A site made of two helix ends and the loops leading out of them poses an awkward chemical problem. Much of what it exposes is backbone, glycine, alanine and serine, with a few charges alongside, so a binder has to satisfy polar groups while finding enough surface to pack against. The site here belonged to an anti-sigma factor antagonist from Kiloniellaceae, and the binder was a nanobody. Every structure and every verdict on binding below came from computation, and none from experiment.

Target sequence, possibly one domain of the protein: MEYDIGANGSGTVCHLSADLTFNDHEAFRAMLDDAVAQASGEIVLDLSKLEFIDSAGMGMLLVAQERSQSEGWSLAIDKPQGQVQKMLELAKLGQVVTIRS

Starting nanobody: QVQLVESGGGLVRTGGSLRLSCAASGSGIEKSPFKWYRQAPGLQREWIATILANGRVRYASSVEGRFTGSRENEETVYLYLNNLEPEDTAVYYCEVYVQPEKASYWGQGTQVTVSS

Folding the sequences together gives this model.
Amino acid sequence: MEYDIGANGSGTVCHLSADLTFNDHEAFRAMLDDAVAQASGEIVLDLSKLEFIDSAGMGMLLVAQERSQSEGWSLAIDKPQGQVQKMLELAKLGQVVTIRS
Amino acid sequence: QVQLVESGGGLVRTGGSLRLSCAASGSGIEKSPFKWYRQAPGLQREWIATILANGRVRYASSVEGRFTGSRENEETVYLYLNNLEPEDTAVYYCEVYVQPEKASYWGQGTQVTVSS
Repeated sequence: MEYDIGANGSGTVCHLSADLTFNDHEAFRAMLDDAVAQASGEIVLDLSKLEFIDSAGMGMLLVAQERSQSEGWSLAIDKPQGQVQKMLELAKLGQVVTIRS
Repeated sequence: QVQLVESGGGLVRTGGSLRLSCAASGSGIEKSPFKWYRQAPGLQREWIATILANGRVRYASSVEGRFTGSRENEETVYLYLNNLEPEDTAVYYCEVYVQPEKASYWGQGTQVTVSS
């Protein structure tokens, strides 16, 4: 997994690319820690360039949602594509995490 | 409606200390993170600290080790300013994020002035 962090108005956007899989756990956690420092309250994960996600990657998104509730910020997932979109739909992740096109 | 009031600013000498307070009132703030910012004349607003709903605090590198954020309760947070220097002179602002509304509210700020 590769990422960069930018601003989106008063919020924070993390732009993810390549794959989100089992080996990305530490990088994903570090990404969230960086985003939480300066977020105005919503952290957006832009998945438009993410090419692949496995079950561990989806688990990381669920853990991020749980963390947002305990810490008081909001999580949104933007623009999942292709395989990633299909996996999120199949797992019905949108029932737990806000997903936007 | 959420309202925020910052207080505790003032004039101090270099090396001095202050405690800033931010009091929020309104509904939906029980699990709200708070943030401290500052703005010196002619500069952009600078993030200083985030006090998360679970009590965890994150700091900007410029203030880490000198400033301490804490949460008194659901409605009140503090920022302890220690070893103050003239470059810490600014208006200090508090922000609260209201998760049910997905919206932030700001106070009017409190002036901190550090003399040499």

Numbering is sequential along each chain, with no antibody scheme applied. In the starting model, the nanobody's Lys35, Trp47 and Thr50 hydrogen-bonded to target backbone at Ala37 and Ala39. CDR2 lay against the target's Val36 and Glu71, and CDR3 covered its loops around Gly41 and Trp73. Each variant was made from the best design so far, the parent, and compared with it.

The first variant was K35T/Q99H. The nanobody's Lys35, in CDR1, packed against the target's Ala39 and hydrogen-bonded to its backbone, while Gln99, in CDR3, lay on Gly72 and bonded to the backbone of Trp73. The predicted effect was strongly negative, and the complex could not be placed reliably. Threonine probably lacked lysine's reach, and histidine may have presented its polar atoms differently from glutamine, but the two effects could not be separated.

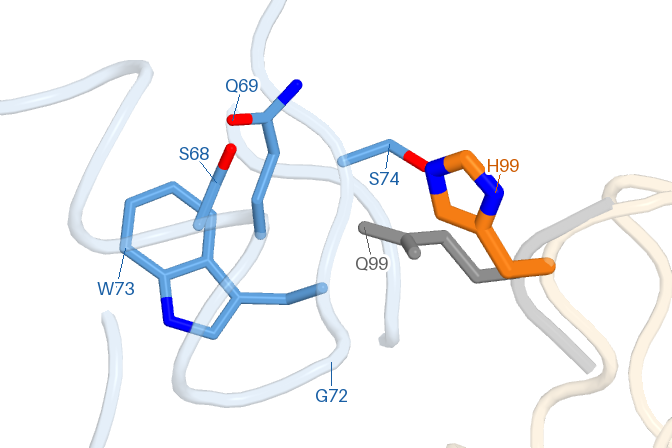
Close-up of Q99H near the target's Gly72 and Trp73, with the old side chain gray, the new one orange and target residues blue. Here and below, any dashes link polar atoms that lie close in one sampled model; some don't hold up in repeat predictions, and the text doesn't count them.

Y97A cut back a CDR3 tyrosine that rested on the target's Gly41 and Trp73 and hydrogen-bonded to Ser74. This variant was expected to be a much weaker binder, and no dependable pose emerged. Alanine removed ring and hydroxyl together, so either packing or hydrogen bonding could have accounted for the loss.

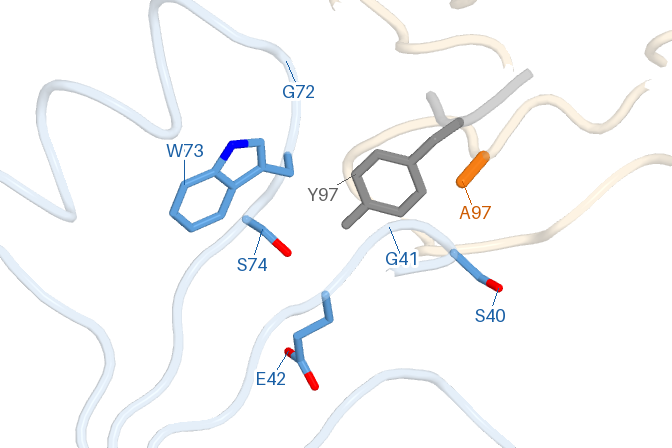
Close-up of Y97A with the target's Gly41, Trp73 and Ser74.

In CDR2, T50S/L52D changed a threonine that bonded to the backbone of the target's Ala37 and a leucine that packed against Val36 and Glu71. The pair was inferior by the score, and its position on the target was uncertain. A carboxylate between a valine and a glutamate would plausibly be unwelcome, although the loss of threonine's methyl could also have contributed.

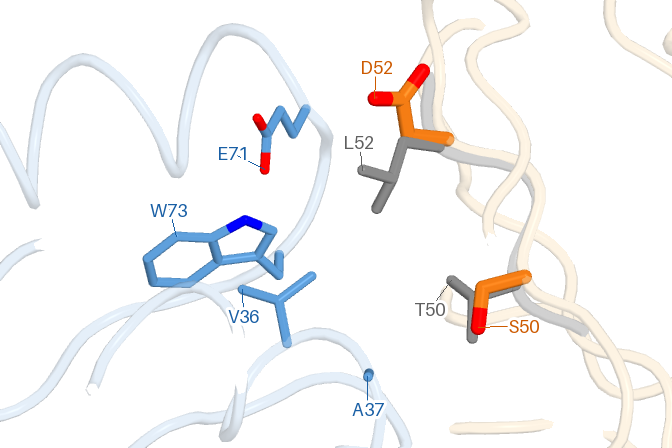
Close-up of T50S/L52D with the target's Val36, Ala37 and Glu71.

R56Q neutralized a CDR2 arginine that formed a salt bridge with the target's Glu71 but also sat near the positive Arg67. Predicted binding was essentially unchanged. The glutamine only grazed Glu71, while the nanobody's Lys35 and Tyr97 picked up packing on Ser40, and its Arg58 on Ala37. Attraction and repulsion may have roughly cancelled for the arginine, and the starting design remained the parent.

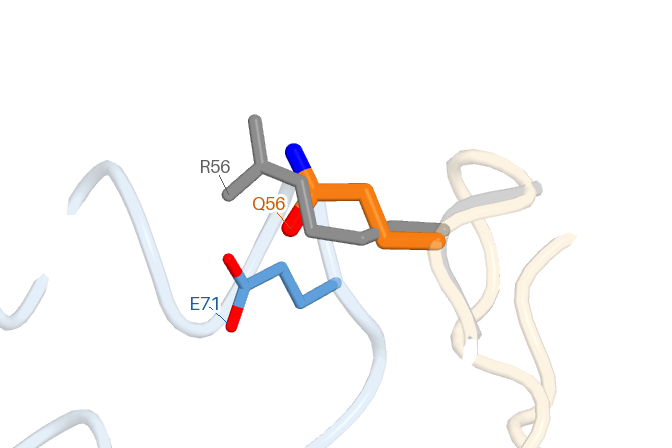
Close-up of R56Q beside the target's Glu71.

Y97F removed just the hydroxyl from the tyrosine that lay on Gly41 and Trp73 and bonded to the target's Ser74. By the score, it was level with the parent. Phenylalanine settled on Ser40 and Gly41, the nanobody's Asn54 gained contact with Glu71, and its Gln99 came off Gly72. Set beside the alanine result, this suggested that the ring mattered and the hydrogen bond was dispensable.

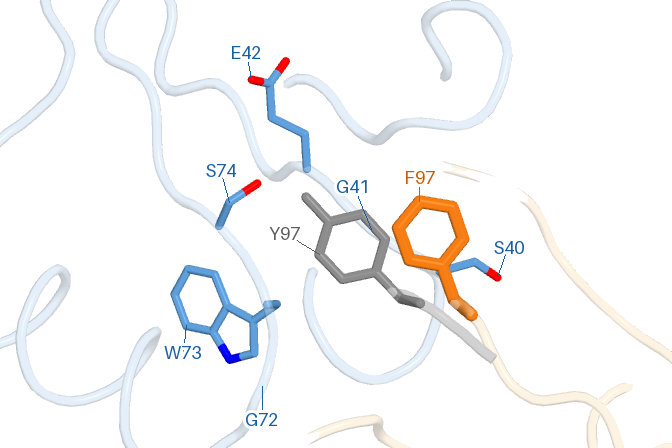
Close-up of Y97F with the target's Ser40, Gly41, Trp73 and Ser74.

P33N/K102I combined changes in CDR1, where Pro33 sat on the target's Gly72, and CDR3, where Lys102 only brushed Glu42 and Ser74. A far weaker binder was predicted, with no trustworthy placement. Asparagine may have been too polar for proline's spot, but removing a positive charge near Glu42 was also a possible cause.

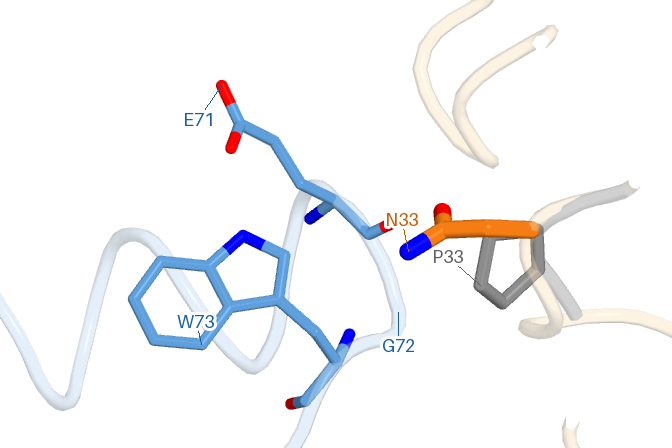
Close-up of P33N, laid onto the parent's pose, with the target's Glu71, Gly72 and Trp73.

P33M changed the proline on the target's Gly72 by itself. The predicted effect was positive. Methionine kept that contact and extended to Trp73, probably because its flexible, nonpolar side chain could reach surface that the compact proline ring could not. This variant became the parent, and Met33 was carried forward.

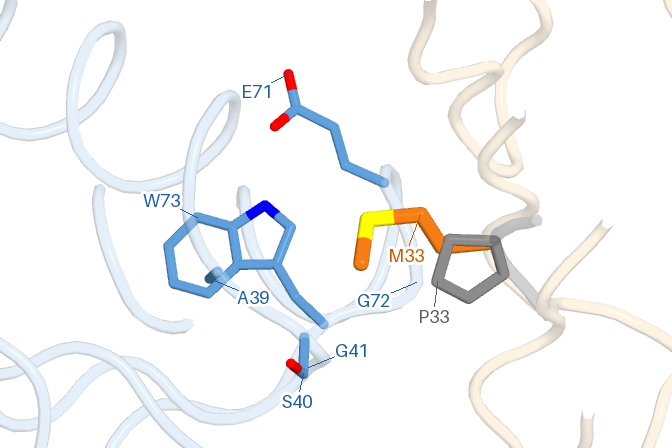
Close-up of P33M with the target's Gly72 and Trp73.

R56Y/Y97E replaced both the arginine paired with the target's Glu71 and the tyrosine that now packed on Gly41, Trp73 and Ser74 while bonding to the serine. It was far inferior by the score and gave no convincing pose. Trading the ring for a negative charge near the target's Glu42 was the likelier cause, given the earlier results at both positions, though this variant did not isolate it.

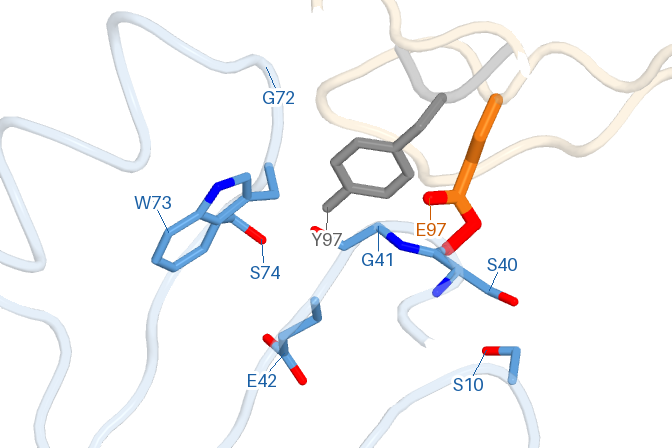
Close-up of Y97E with the target's Gly41, Glu42, Trp73 and Ser74.

With Y97S, the tyrosine covering the target's Gly41, Trp73 and Ser74 gave way to a small side chain that still carried a hydroxyl. The predicted effect was heavily negative. Serine bonded to the backbone of Ser40, the nanobody's Lys102 formed a salt bridge with Glu42, and its Gln99 exchanged backbone bonds at Ser68 and Trp73 for one at Gly41. Met33 also lost its contact with Gly72. The new polar contacts apparently could not replace a ring that helped seat its neighbors.

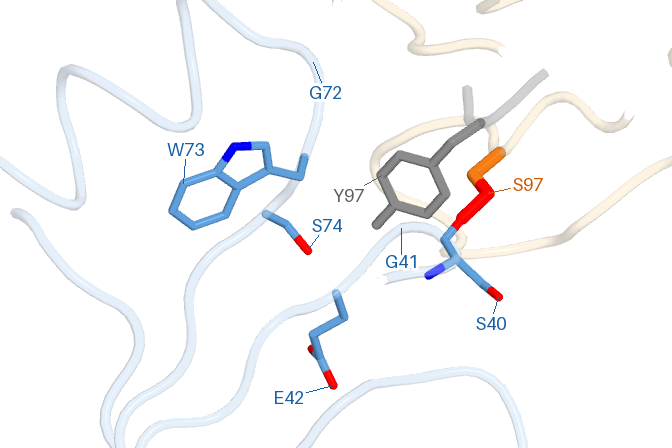
Close-up of Y97S with the target's Ser40, Gly41, Glu42 and Trp73.

N54T altered a CDR2 residue whose backbone hydrogen-bonded to that of the target's Ser70. The predicted effect was neutral. Threonine packed against Glu71 while the backbone bond disappeared, perhaps an even trade, and the parent kept its asparagine.

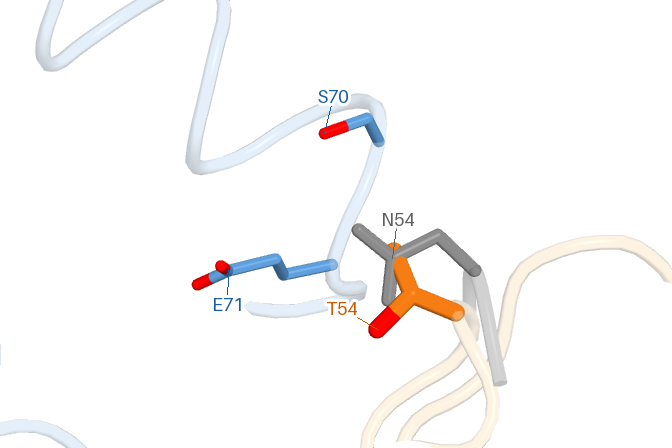
Close-up of N54T with the target's Ser70 and Glu71.

Next door, A53G took the methyl from an alanine that packed on the target's Glu71 and made a backbone-to-backbone hydrogen bond with it. This variant was expected to bind about as well as the parent. Glycine lost the packing but kept the bond, and the nanobody's Arg58 no longer sat close to Arg67. The main chain seemed to supply most of this position's value.

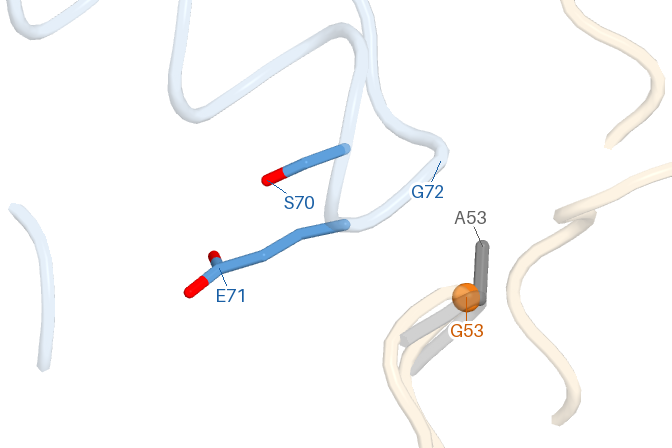
Close-up of A53G with the target's Ser70, Glu71 and Gly72.

N54L put a branched hydrocarbon in place of the asparagine whose backbone met the target's Ser70. The variant was expected to be a weaker binder. Leucine made only glancing contact with Ser70, and the nanobody's Gln99 lost its packing on Trp73. Unlike threonine, leucine seemed to give up the backbone bond without gaining useful contact in return.

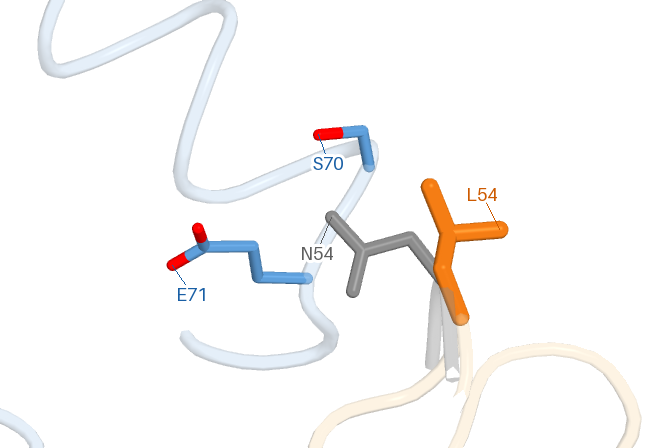
Close-up of N54L with the target's Ser70 and Glu71.

R56H/Y97T again changed the arginine between the target's Arg67 and Glu71 together with the tyrosine over Gly41, Trp73 and Ser74. It was markedly inferior by the score. Histidine found no lasting contact, and threonine touched only Gly41. The nanobody's Gln99 traded its backbone bonds to Ser68 and Trp73, and its packing on Gly72, for a bond to the Gly72 backbone, while Lys102 paired with Glu42. The resemblance to Y97S pointed toward the missing ring, without clearing the histidine.

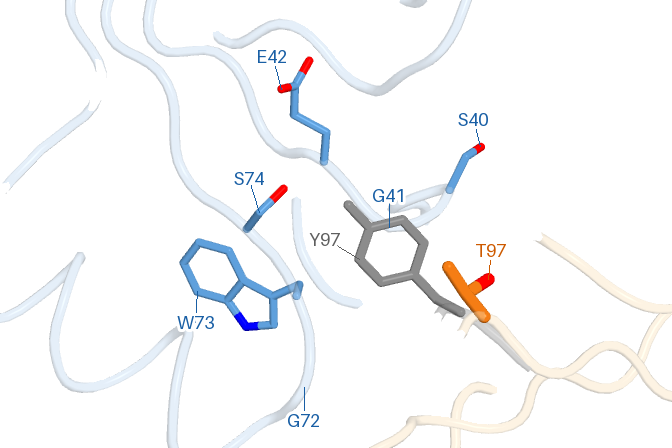
Close-up of Y97T with the target's Gly41, Glu42, Trp73 and Ser74.

N54D introduced a negative charge at the CDR2 position that bonded through its backbone to the target's Ser70. The score barely distinguished it from the parent. Aspartate lost that bond and lay near the like-charged Glu71, so the contacts did not explain the tolerance. With the threonine and leucine results, it hinted that small polar residues suited this spot.

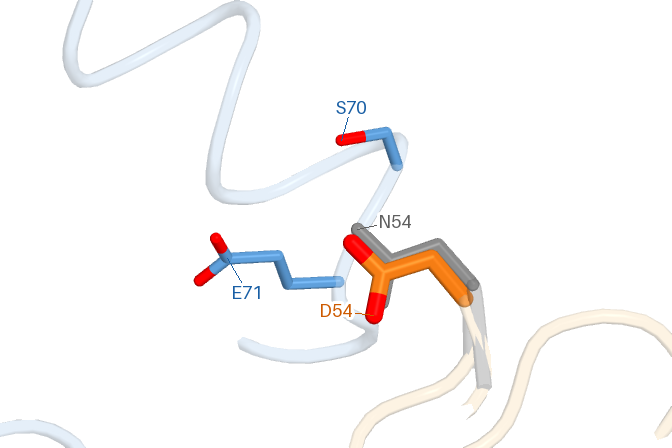
Close-up of N54D with the target's Ser70 and Glu71.

N54T/R58Y changed two CDR2 residues, the asparagine bonded to the target's Ser70 and an arginine whose only notable interaction in this parent was its closeness to the like-charged Arg67. The combination was superior by the score. Thr54 packed on Glu71, while Tyr58 lay against Ala37 and hydrogen-bonded to both Asp33 and Arg67. Because N54T alone had been neutral, the tyrosine probably supplied the gain, replacing repulsion with a hydroxyl able to donate and accept hydrogen bonds. Both changes joined Met33 in the new parent.

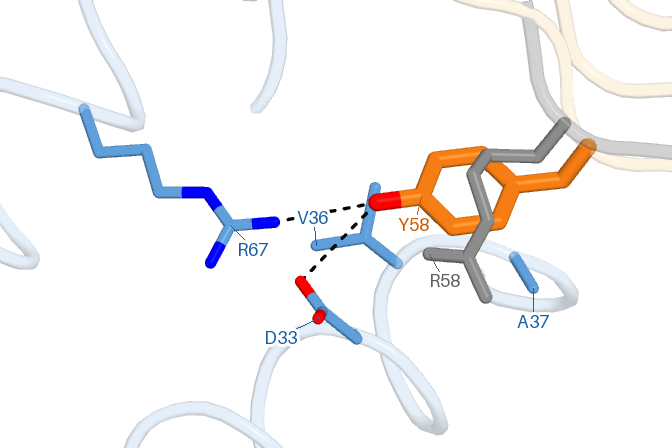
Close-up of R58Y with the target's Asp33, Ala37 and Arg67.

A53K placed a long, positive side chain where alanine packed against the target's Glu71 and shared a backbone bond with it. The predicted effect was negative. Lysine kept the bond and packed on Ser70 and Glu71, but formed no salt bridge. Meanwhile the nanobody's Gln99 lost its bond to Ser68 and its packing on Gly72 and Trp73. Since glycine had been tolerated, the added bulk may have disturbed the fit of CDR3.

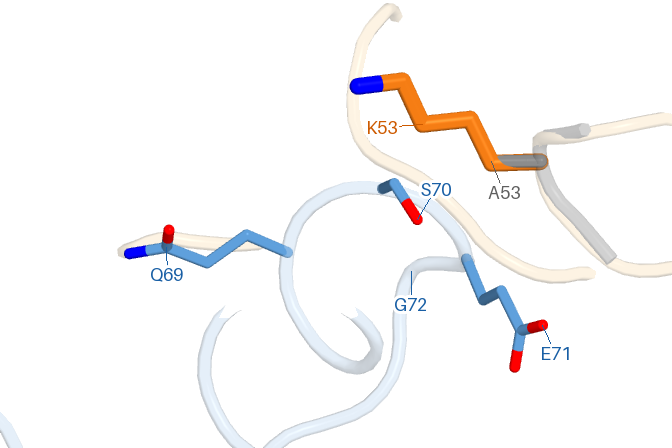
Close-up of A53K with the target's Ser70, Glu71 and Gly72.

R56Y was then tried alone, in a parent whose Arg56 lay near the target's Arg67 and no longer bridged to Glu71. No appreciable change in binding was predicted. The tyrosine made no persistent contact. This supported the idea that position 97 had been the trouble in R56Y/Y97E, although the parents differed.

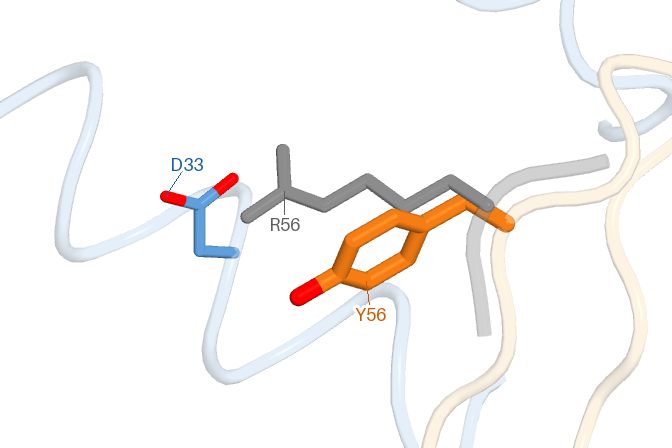
Close-up of R56Y with the target's Asp33.

E95V replaced a CDR3 glutamate that only just reached the target's Ser40. It was on a par with the parent by the score. Valine had no stable contact with the target, suggesting that this position contributed little to the interface, and the change was not kept.

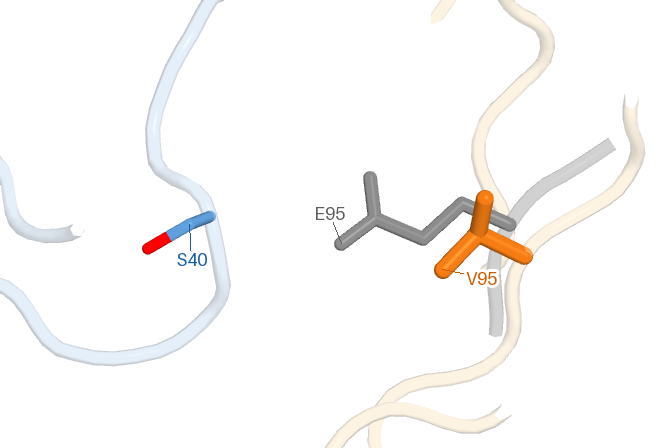
Close-up of E95V with the target's Ser40.

The best design overall was therefore P33M/N54T/R58Y. It was expected to be a much stronger binder than the starting nanobody, although its modelled interface carried only moderate confidence.

Final nanobody: QVQLVESGGGLVRTGGSLRLSCAASGSGIEKSMFKWYRQAPGLQREWIATILATGRVYYASSVEGRFTGSRENEETVYLYLNNLEPEDTAVYYCEVYVQPEKASYWGQGTQVTVSS

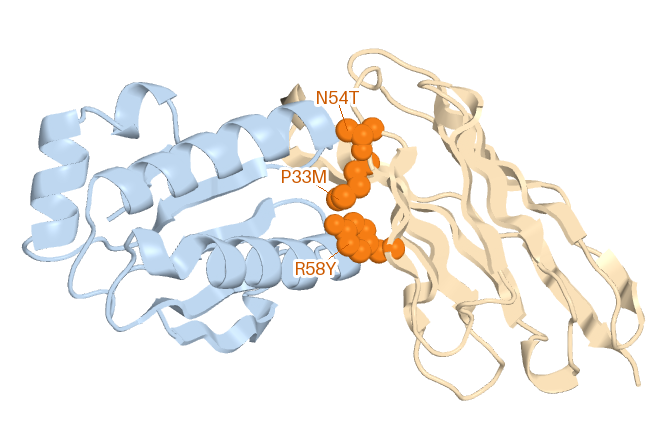
The whole final complex, with the target pale blue, the nanobody pale orange and the side chains that differ from the start shown as orange spheres.

The predictions favored a binder that covered the target's loops with nonpolar surface and satisfied their exposed backbone. The clearest requirement was an aromatic ring, tyrosine or phenylalanine, at nanobody position 97 over the target's Gly41. Methionine was favored at 33, against Gly72 and Trp73, and tyrosine at 58, between Asp33 and Arg67. The nanobody's Lys35, Trp47, Thr50, Gln99 and Ser104 supplied hydrogen bonds to target backbone, and Leu52 covered Val36 and Glu71. None of these was changed alone, so keeping them rested mainly on the modelled contacts.

Along the target's Ser70 and Glu71, the predictions favored a small residue at nanobody position 53, preserving the backbone bond, and a small polar one at 54. Positions 56 and 95 appeared permissive. The things to avoid were losing the ring at 97, adding a long side chain at 53 or a bulky hydrocarbon at 54, and probably leaving a positive charge at 58 facing Arg67. Salt bridges counted for little in these models, and a new one never made up for lost aromatic packing.